# Designing a nanobody against a 5'-3' exonuclease domain

A protein surface that mixes nonpolar and charged side chains poses a double problem. A binder can gain by covering the nonpolar groups, but it pays for any charge it strips of water without supplying a partner. Here that surface belongs to the 5'-3' exonuclease domain from Buchnera aphidicola subsp. Schizaphis graminum, and the binder is a 126-residue nanobody.

Target sequence: IYPKEFIDLLALMGDSSDNIPGVPKIGIKTALFLLKKFSNIKNIYNNIEKIQSLPFRNAKNAAIQLKNYKKTAFLSYQLAKIKLDVPINITSEEITLKK

Starting nanobody: EVQLLESGGGEVQPGGSLRLSCAASGFDFLRYGMSWYRQAPGKQREWVSTITVFGRPIYAESVKGRFTISRDNAKNTLYLQMSSLRAEDTAVYYCAAIHFKKSIYYYKDPAAMDYWGQGTLVTVKP

In silico complex, binder last:
Amino acid sequence: IYPKEFIDLLALMGDSSDNIPGVPKIGIKTALFLLKKFSNIKNIYNNIEKIQSLPFRNAKNAAIQLKNYKKTAFLSYQLAKIKLDVPINITSEEITLKK
Amino acid sequence: EVQLLESGGGEVQPGGSLRLSCAASGFDFLRYGMSWYRQAPGKQREWVSTITVFGRPIYAESVKGRFTISRDNAKNTLYLQMSSLRAEDTAVYYCAAIHFKKSIYYYKDPAAMDYWGQGTLVTVKP
């Protein structure tokens, strides 16, 4: 089972611990807002021209960052998809057994 | 310093309602799934409900339809609206936080929770 919504979240905000770049200056707050409105990064980019006018803090800067880093966002999507498929079974139980 | 501070517990008649709150600080609330657990005297702590970072609620069968979990990300606060309360709902209720990457698979497992509150007592009078 793929937790689809988490892949798009990581694609936008990144994850430095897993070397997923994300879109610069897009944090979890902005990423959650965009995903609640547009559902996934494909739809976000299909509506890219509307983002600067949305009612959240720094919407203009977010639109600029999304436009400038589109290739990075979709690369980050692929990286996040791979990461969630592989390390999913690292658990609190496994941490206790190993370190 | 991480803190989870529960409030809103008290005594209530059967069929009554209470609203629990959990004020969170010291961590990035938006990165955490939030849960309620409860522990009745002499029993093990049991999972009650979880709300994901996307705001999607999940409930134990024993409380489905009677309890409503919600979160206010602007106030870093978790809520549990309890209604149609019964004697078996008497317990200490705990707020807990789990990182969203773990919550996908382990939201019911108390060992997976990163942070715990101190608890608030709910008593449903016979």

All structures and outcomes here are computational predictions, with no experimental measurements behind them. Numbering runs sequentially along each chain, not by an antibody scheme, and residues belong to the binder unless marked as the target's. Each variant is compared with the parent sequence, the best design so far.

## The CDR2 and CDR3 loops

The first variant, F54Y/F100G, adds a hydroxyl to a CDR2 ring and removes a ring from CDR3. The starting design has no reliable pose, so neither phenylalanine has known contacts. The variant is a poorer predicted binder and is dropped. It also lacks a dependable pose, so contacts cannot explain the decline.

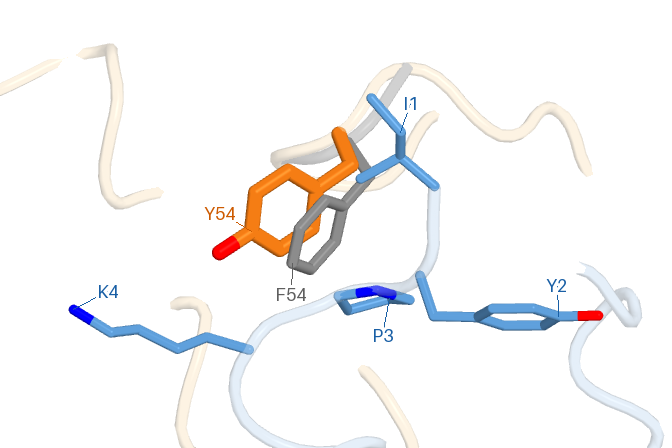
F54Y near target Ile1, Tyr2, Pro3 and Lys4, with the old binder laid onto the new pose, the old side chain gray, the new one orange and target residues blue. Only one of the repeated predictions is pictured each time, with dashes for its possible hydrogen bonds; the text goes by what most predictions agree on, which may be fewer bonds.

T52N/V53I/Y106G puts an amide and a slightly larger aliphatic group in CDR2 and removes a CDR3 tyrosine, again with no earlier contacts to consult. The result is a better predicted binder and becomes the parent sequence. A pose emerges in which Ile53 rests on target Phe6 and Leu32, Asn52 grazes target Pro3, and Gly106 has no stable partner. Better nonpolar coverage by Ile53 is a plausible reason, though any of the swaps could contribute.

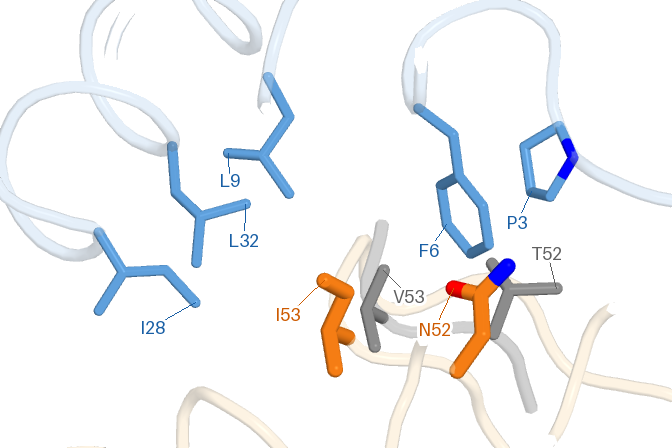
V53I and T52N with target Pro3, Phe6, Leu9, Ile28 and Leu32.

In CDR3, K101Y/I104V replaces a lysine that forms salt bridges with target Asp15 and Asp18 and a hydrogen bond with target Ser17. It also shortens an isoleucine lying against target Tyr2 and Phe6. This is a far poorer predicted binder, with no reliable placement. Tyrosine cannot offer the acidic loop a positive charge, which probably matters, but the smaller valine may also cost packing.

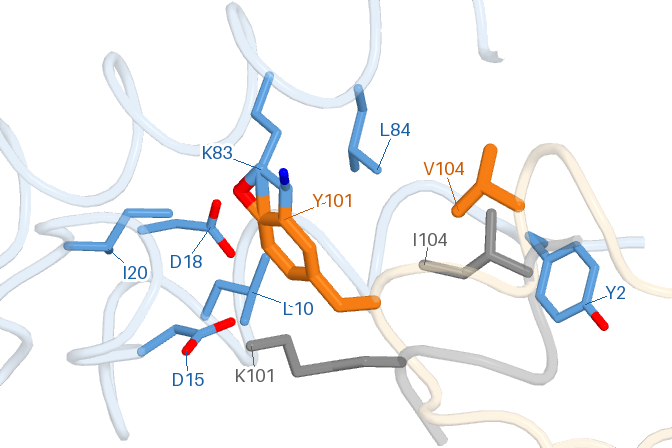
K101Y and I104V with target residues including Tyr2, Asp15, Asp18 and Leu84.

G55E/I104L/G106Y adds side chains at two glycines without steady contacts and changes the branching of Ile104 over target Tyr2 and Phe6. Predicted binding is about the same, and the parent sequence stays. Leu104 keeps both partners and adds target Ile1 and Pro3, with a backbone hydrogen bond to the former. Glu55 brushes target Lys36, while Tyr106 and Asp109 engage target Lys98. Losses may offset such gains: Ile53 leaves target Leu32, Phe54 leaves target Phe6, and Lys101 loses target Asp18.

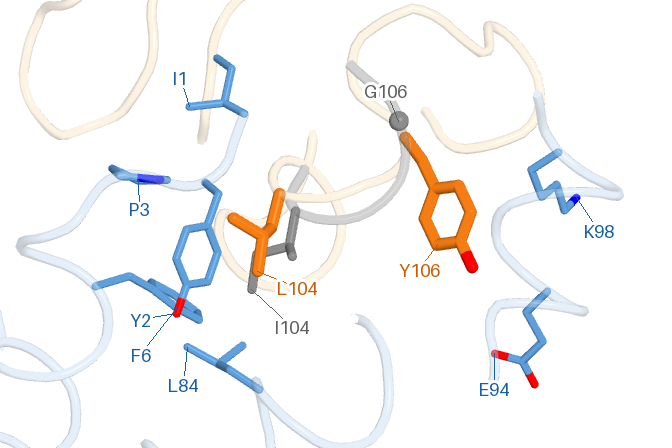
I104L and G106Y with target residues including Ile1, Tyr2, Phe6 and Lys98.

## CDR2 and the target helices

I53F/R56Y introduces two rings, one where Ile53 meets target Phe6 and Leu32, the other where Arg56 pairs with target Glu5. A much poorer predicted binder results, and its pose is uncertain. Phenylalanine may be too bulky for the space isoleucine fills, and tyrosine cannot preserve the salt bridge. The two effects cannot be separated.

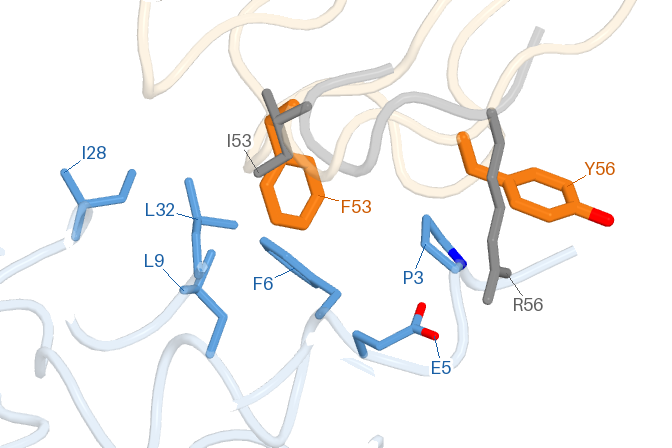
I53F and R56Y with target residues including Glu5, Phe6 and Leu32.

F54Q/R56K/I104L alters Phe54, which nestles among target Pro3, Glu5, Phe6, Leu9, Leu32 and Leu35. It also changes the arginine paired with target Glu5 and the isoleucine on target Tyr2 and Phe6. The variant is a far poorer predicted binder and has no trustworthy pose. Leu104 is tolerated in an earlier combination and lysine keeps the charge, so suspicion falls mainly on placing polar glutamine in a largely nonpolar patch.

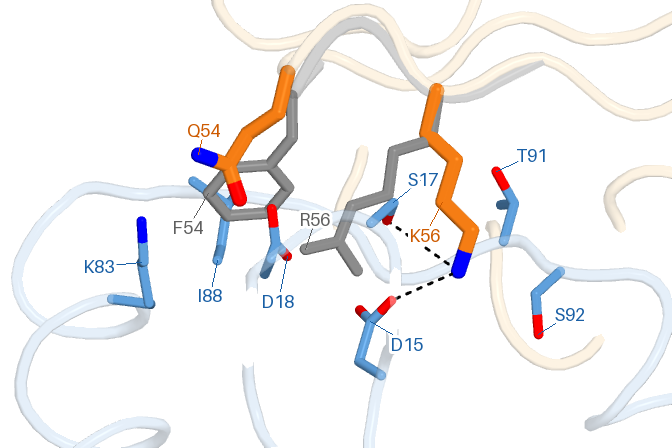
F54Q and R56K, with the old binder laid onto the new pose and target residues including Asp15, Asp18, Lys83 and Ile88.

G33A/G55E replaces one glycine in CDR1 and another in CDR2, neither in steady contact with the target. This pair makes a better predicted binder, and both swaps are carried forward. Glu55 now forms a salt bridge with target Lys36, while Ala33 makes no lasting contact. The charge pair may help, or alanine may steady its loop by restricting the backbone.

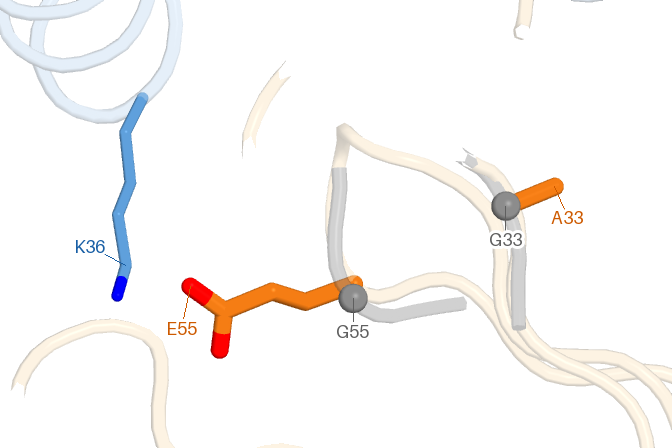
G55E and G33A with target Lys36.

## The rim of the interface

I58T/G106Y/A111E changes three positions that have no regular target partner. It is neither a better nor a poorer predicted binder and is not kept. None of the new side chains settles on the target. Elsewhere Tyr105 gains target Val86 and Glu55 loses its bridge to target Lys36, which suggests that the bridge is dispensable.

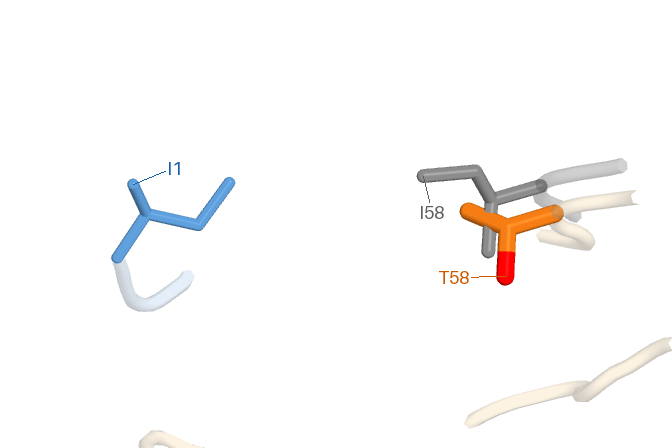
I58T with target Ile1.

I104L/Y105R/Y107P reworks a stretch of CDR3 where Ile104 covers target Tyr2 and Phe6, Tyr105 skims target Leu84 and Ile88, and Tyr107 has no steady contact. Predicted binding hardly moves, leaving the parent sequence in place. Leu104 holds both aromatic partners and reaches target Leu84, Arg105 and Pro107 find no stable partners, and Lys101 loses its hydrogen bond to target Ser17. Leucine appears to be an adequate substitute at 104.

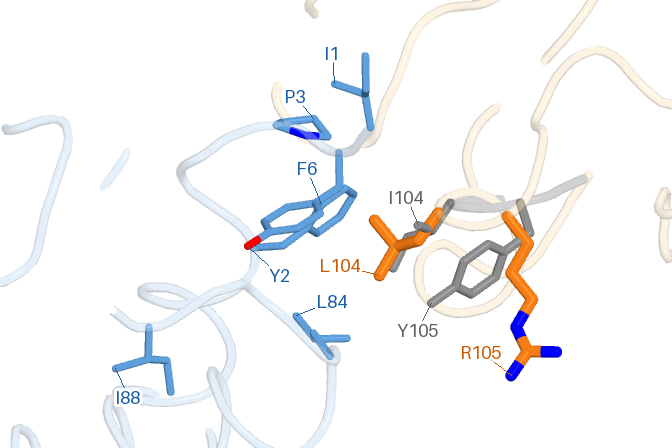
I104L and Y105R with target residues including Tyr2, Phe6, Leu84 and Ile88.

## CDR2 charges and flanking positions

I53R/E55D/R56N puts a charge where Ile53 touches target Phe6 and Leu32, shortens the acid paired with target Lys36, and neutralizes the partner of target Glu5. The variant is a far poorer predicted binder that cannot be placed with confidence. Burying arginine against nonpolar groups and disturbing both charge pairs could each be costly.

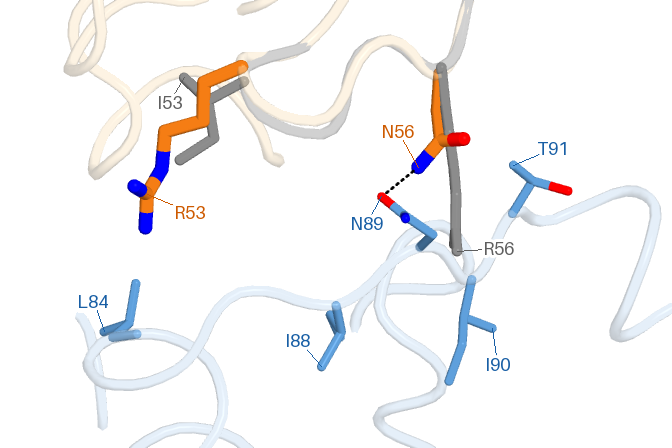
R56N and I53R, with the old binder laid onto the new pose and target residues including Leu84, Ile88 and Ile90.

E55Y/S103D exchanges the partner of target Lys36 for a ring and adds an acid where Ser103 lightly touches target Phe6. It proves a much poorer predicted binder. Tyr55 has no steady contact, and Asp103 only grazes target Tyr2. The interface shifts: Ile53 leaves target Phe6 as Lys101 moves onto it, and Leu30 loses target Ile28 and Lys29. An unpaired acid beside aromatic rings may drive this, though Tyr55 could share the blame.

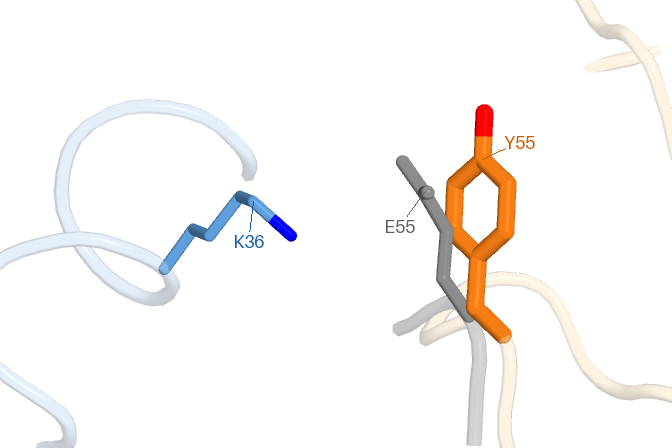
E55Y with target Lys36.

I58N/Y107G replaces two bulky residues, in CDR2 and CDR3, that make no consistent target contact. The outcome is a better predicted binder, which becomes the parent sequence. Asn58 and Gly107 lack steady partners too, so their contacts do not explain the gain. An effect on loop shape is possible.

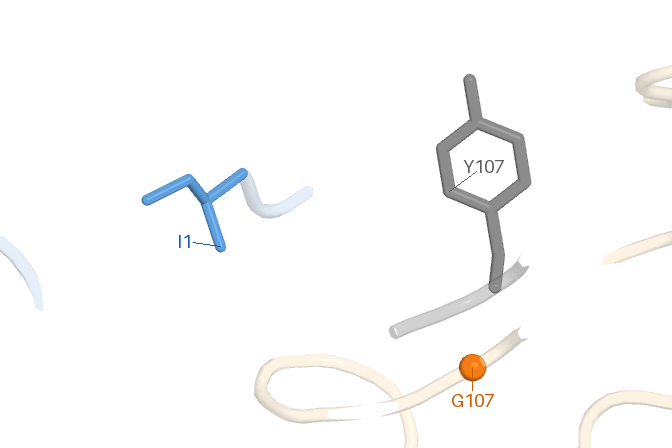
Y107G with target Ile1.

E55Y/Y105E removes the acid facing target Lys36 and adds one in place of Tyr105, which now lies on target Ile88 and has a backbone hydrogen bond with target Lys98. This gives a poorer predicted binder. Tyr55 merely brushes target Lys36, and Glu105 keeps the packing but not the hydrogen bond. Arg56 also comes close to target Lys4, so repulsion may compound the lost polar contacts.

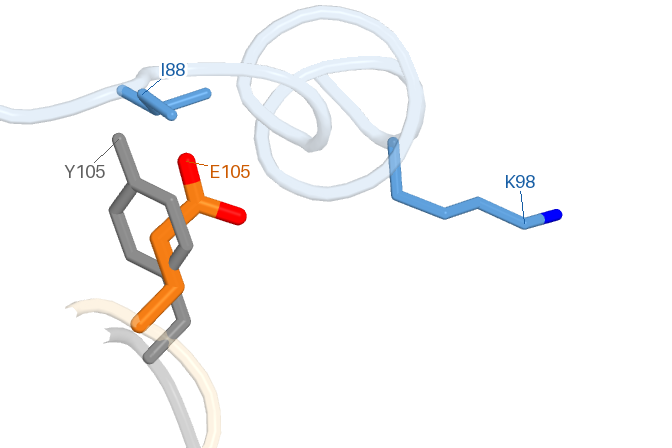
Y105E with target Ile88 and Lys98.

## CDR3 across the target surface

I104L/Y105R/G106Y changes Ile104 on target Tyr2 and Phe6, Tyr105 at target Ile88 and Lys98, and Gly106, which just reaches that lysine. The variant is a comparable predicted binder and is not adopted. Leu104 preserves the aromatic contacts, Arg105 skims target Ile88, and Tyr106 has no firm partner. The Tyr105 contacts therefore seem replaceable.

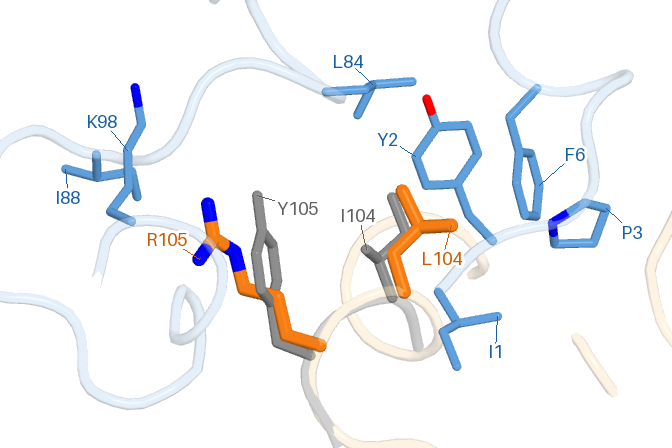
I104L and Y105R with target residues including Tyr2, Phe6, Ile88 and Lys98.

N52W/F100D enlarges a CDR2 residue at the edge of target Pro3 and puts an acid where Phe100 lies against target Phe6 and Leu9. What results is a far poorer predicted binder with no settled pose. Aspartate is probably ill suited to that nonpolar surface, and tryptophan may also crowd CDR2.

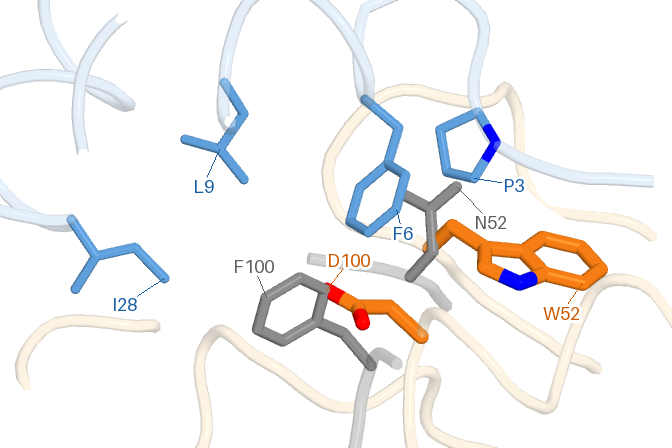
F100D and N52W with target Pro3, Phe6, Leu9 and Ile28.

Y105R/G106Y leaves Ile104 alone while changing the tyrosine at target Ile88 and Lys98 and the glycine grazing that lysine. Predicted binding is essentially level, so the parent sequence stands. Arg105 rests on target Ile88 and hydrogen bonds to the backbone of target Lys83, while Tyr106 meets target Ile95. These gains may be cancelled by lost CDR1 packing, loss of the Glu55 bridge, and Lys102 approaching the like charge of target Lys99.

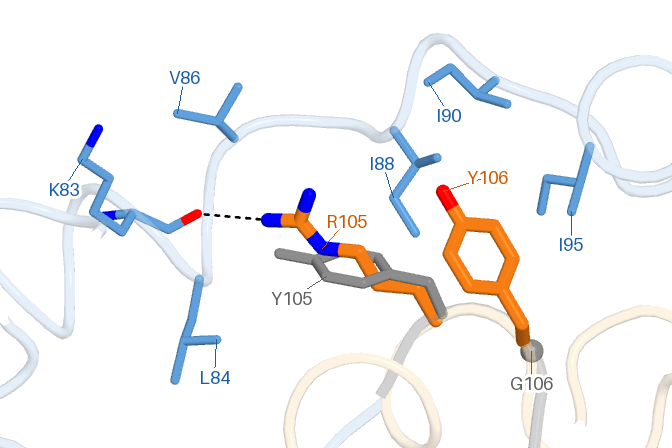
Y105R and G106Y, with the old binder laid onto the new pose and target residues including Lys83, Ile88 and Ile95.

K101N/Y105A neutralizes the lysine that engages target Asp15 and Ser17 and trims away the ring on target Ile88. It is a far poorer predicted binder, without a reliable pose. Position 105 tolerates arginine, whereas both variants lacking Lys101 fall sharply, so the lost charge is the likelier cause. Neither variant tests that loss alone.

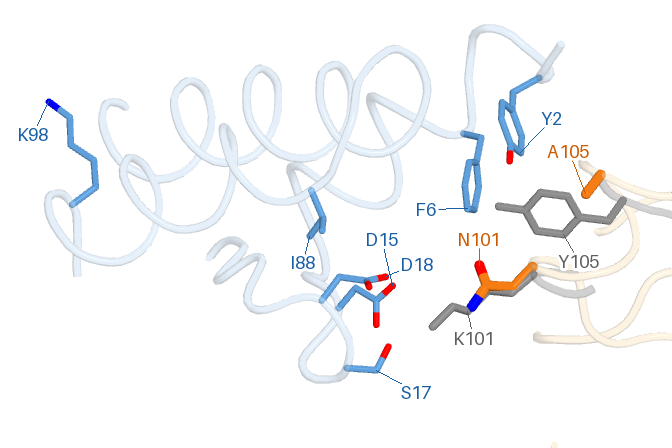
K101N and Y105A with target residues including Asp15, Ser17, Asp18 and Ile88.

## What this surface asks of a binder

The best design overall carries G33A/T52N/V53I/G55E/I58N/Y106G/Y107G. It is a far better predicted binder than the start, although its modelled interface is only moderately confident.

Final sequence: EVQLLESGGGEVQPGGSLRLSCAASGFDFLRYAMSWYRQAPGKQREWVSTINIFERPNYAESVKGRFTISRDNAKNTLYLQMSSLRAEDTAVYYCAAIHFKKSIYGGKDPAAMDYWGQGTLVTVKP

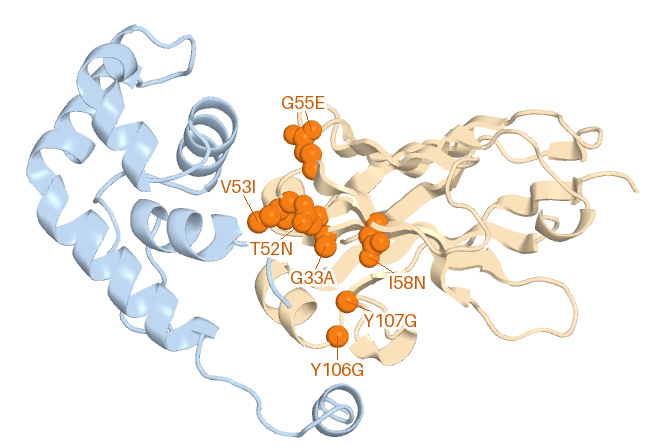
The whole final complex, with the target pale blue, the binder pale orange and side chains that differ from the start as orange spheres.

The predictions favor a nonpolar center built around target Phe6. Phe54 covers it along with target Pro3, Glu5, Leu9 and Leu32, and Phe100 adds a second ring against target Phe6 and Leu9. Either isoleucine or leucine at 104 suits target Tyr2 and Phe6. At 53, isoleucine is favored over the combinations containing phenylalanine or arginine. CDR1 extends the packing, with Leu30 on target Lys29 and Leu32 and Arg31 on target Ile28.

Around that center, the predictions favor complementary charges, chiefly Lys101 for target Asp15 and Ser17 and Arg56 for target Glu5. Glu55 suits target Lys36, though its bridge can lapse without a net predicted cost. Tyr105 reaches target Ile88 and Lys98, but positions 105 to 107 accept several chemistries, and added contacts there need not improve predicted binding.

The predictions argue against polar or charged replacements in the nonpolar center, removing the positive charge at 56 or 101, tyrosine at 55, and acids at 103 or 105. Every variant combines swaps, so each of these preferences remains an inference.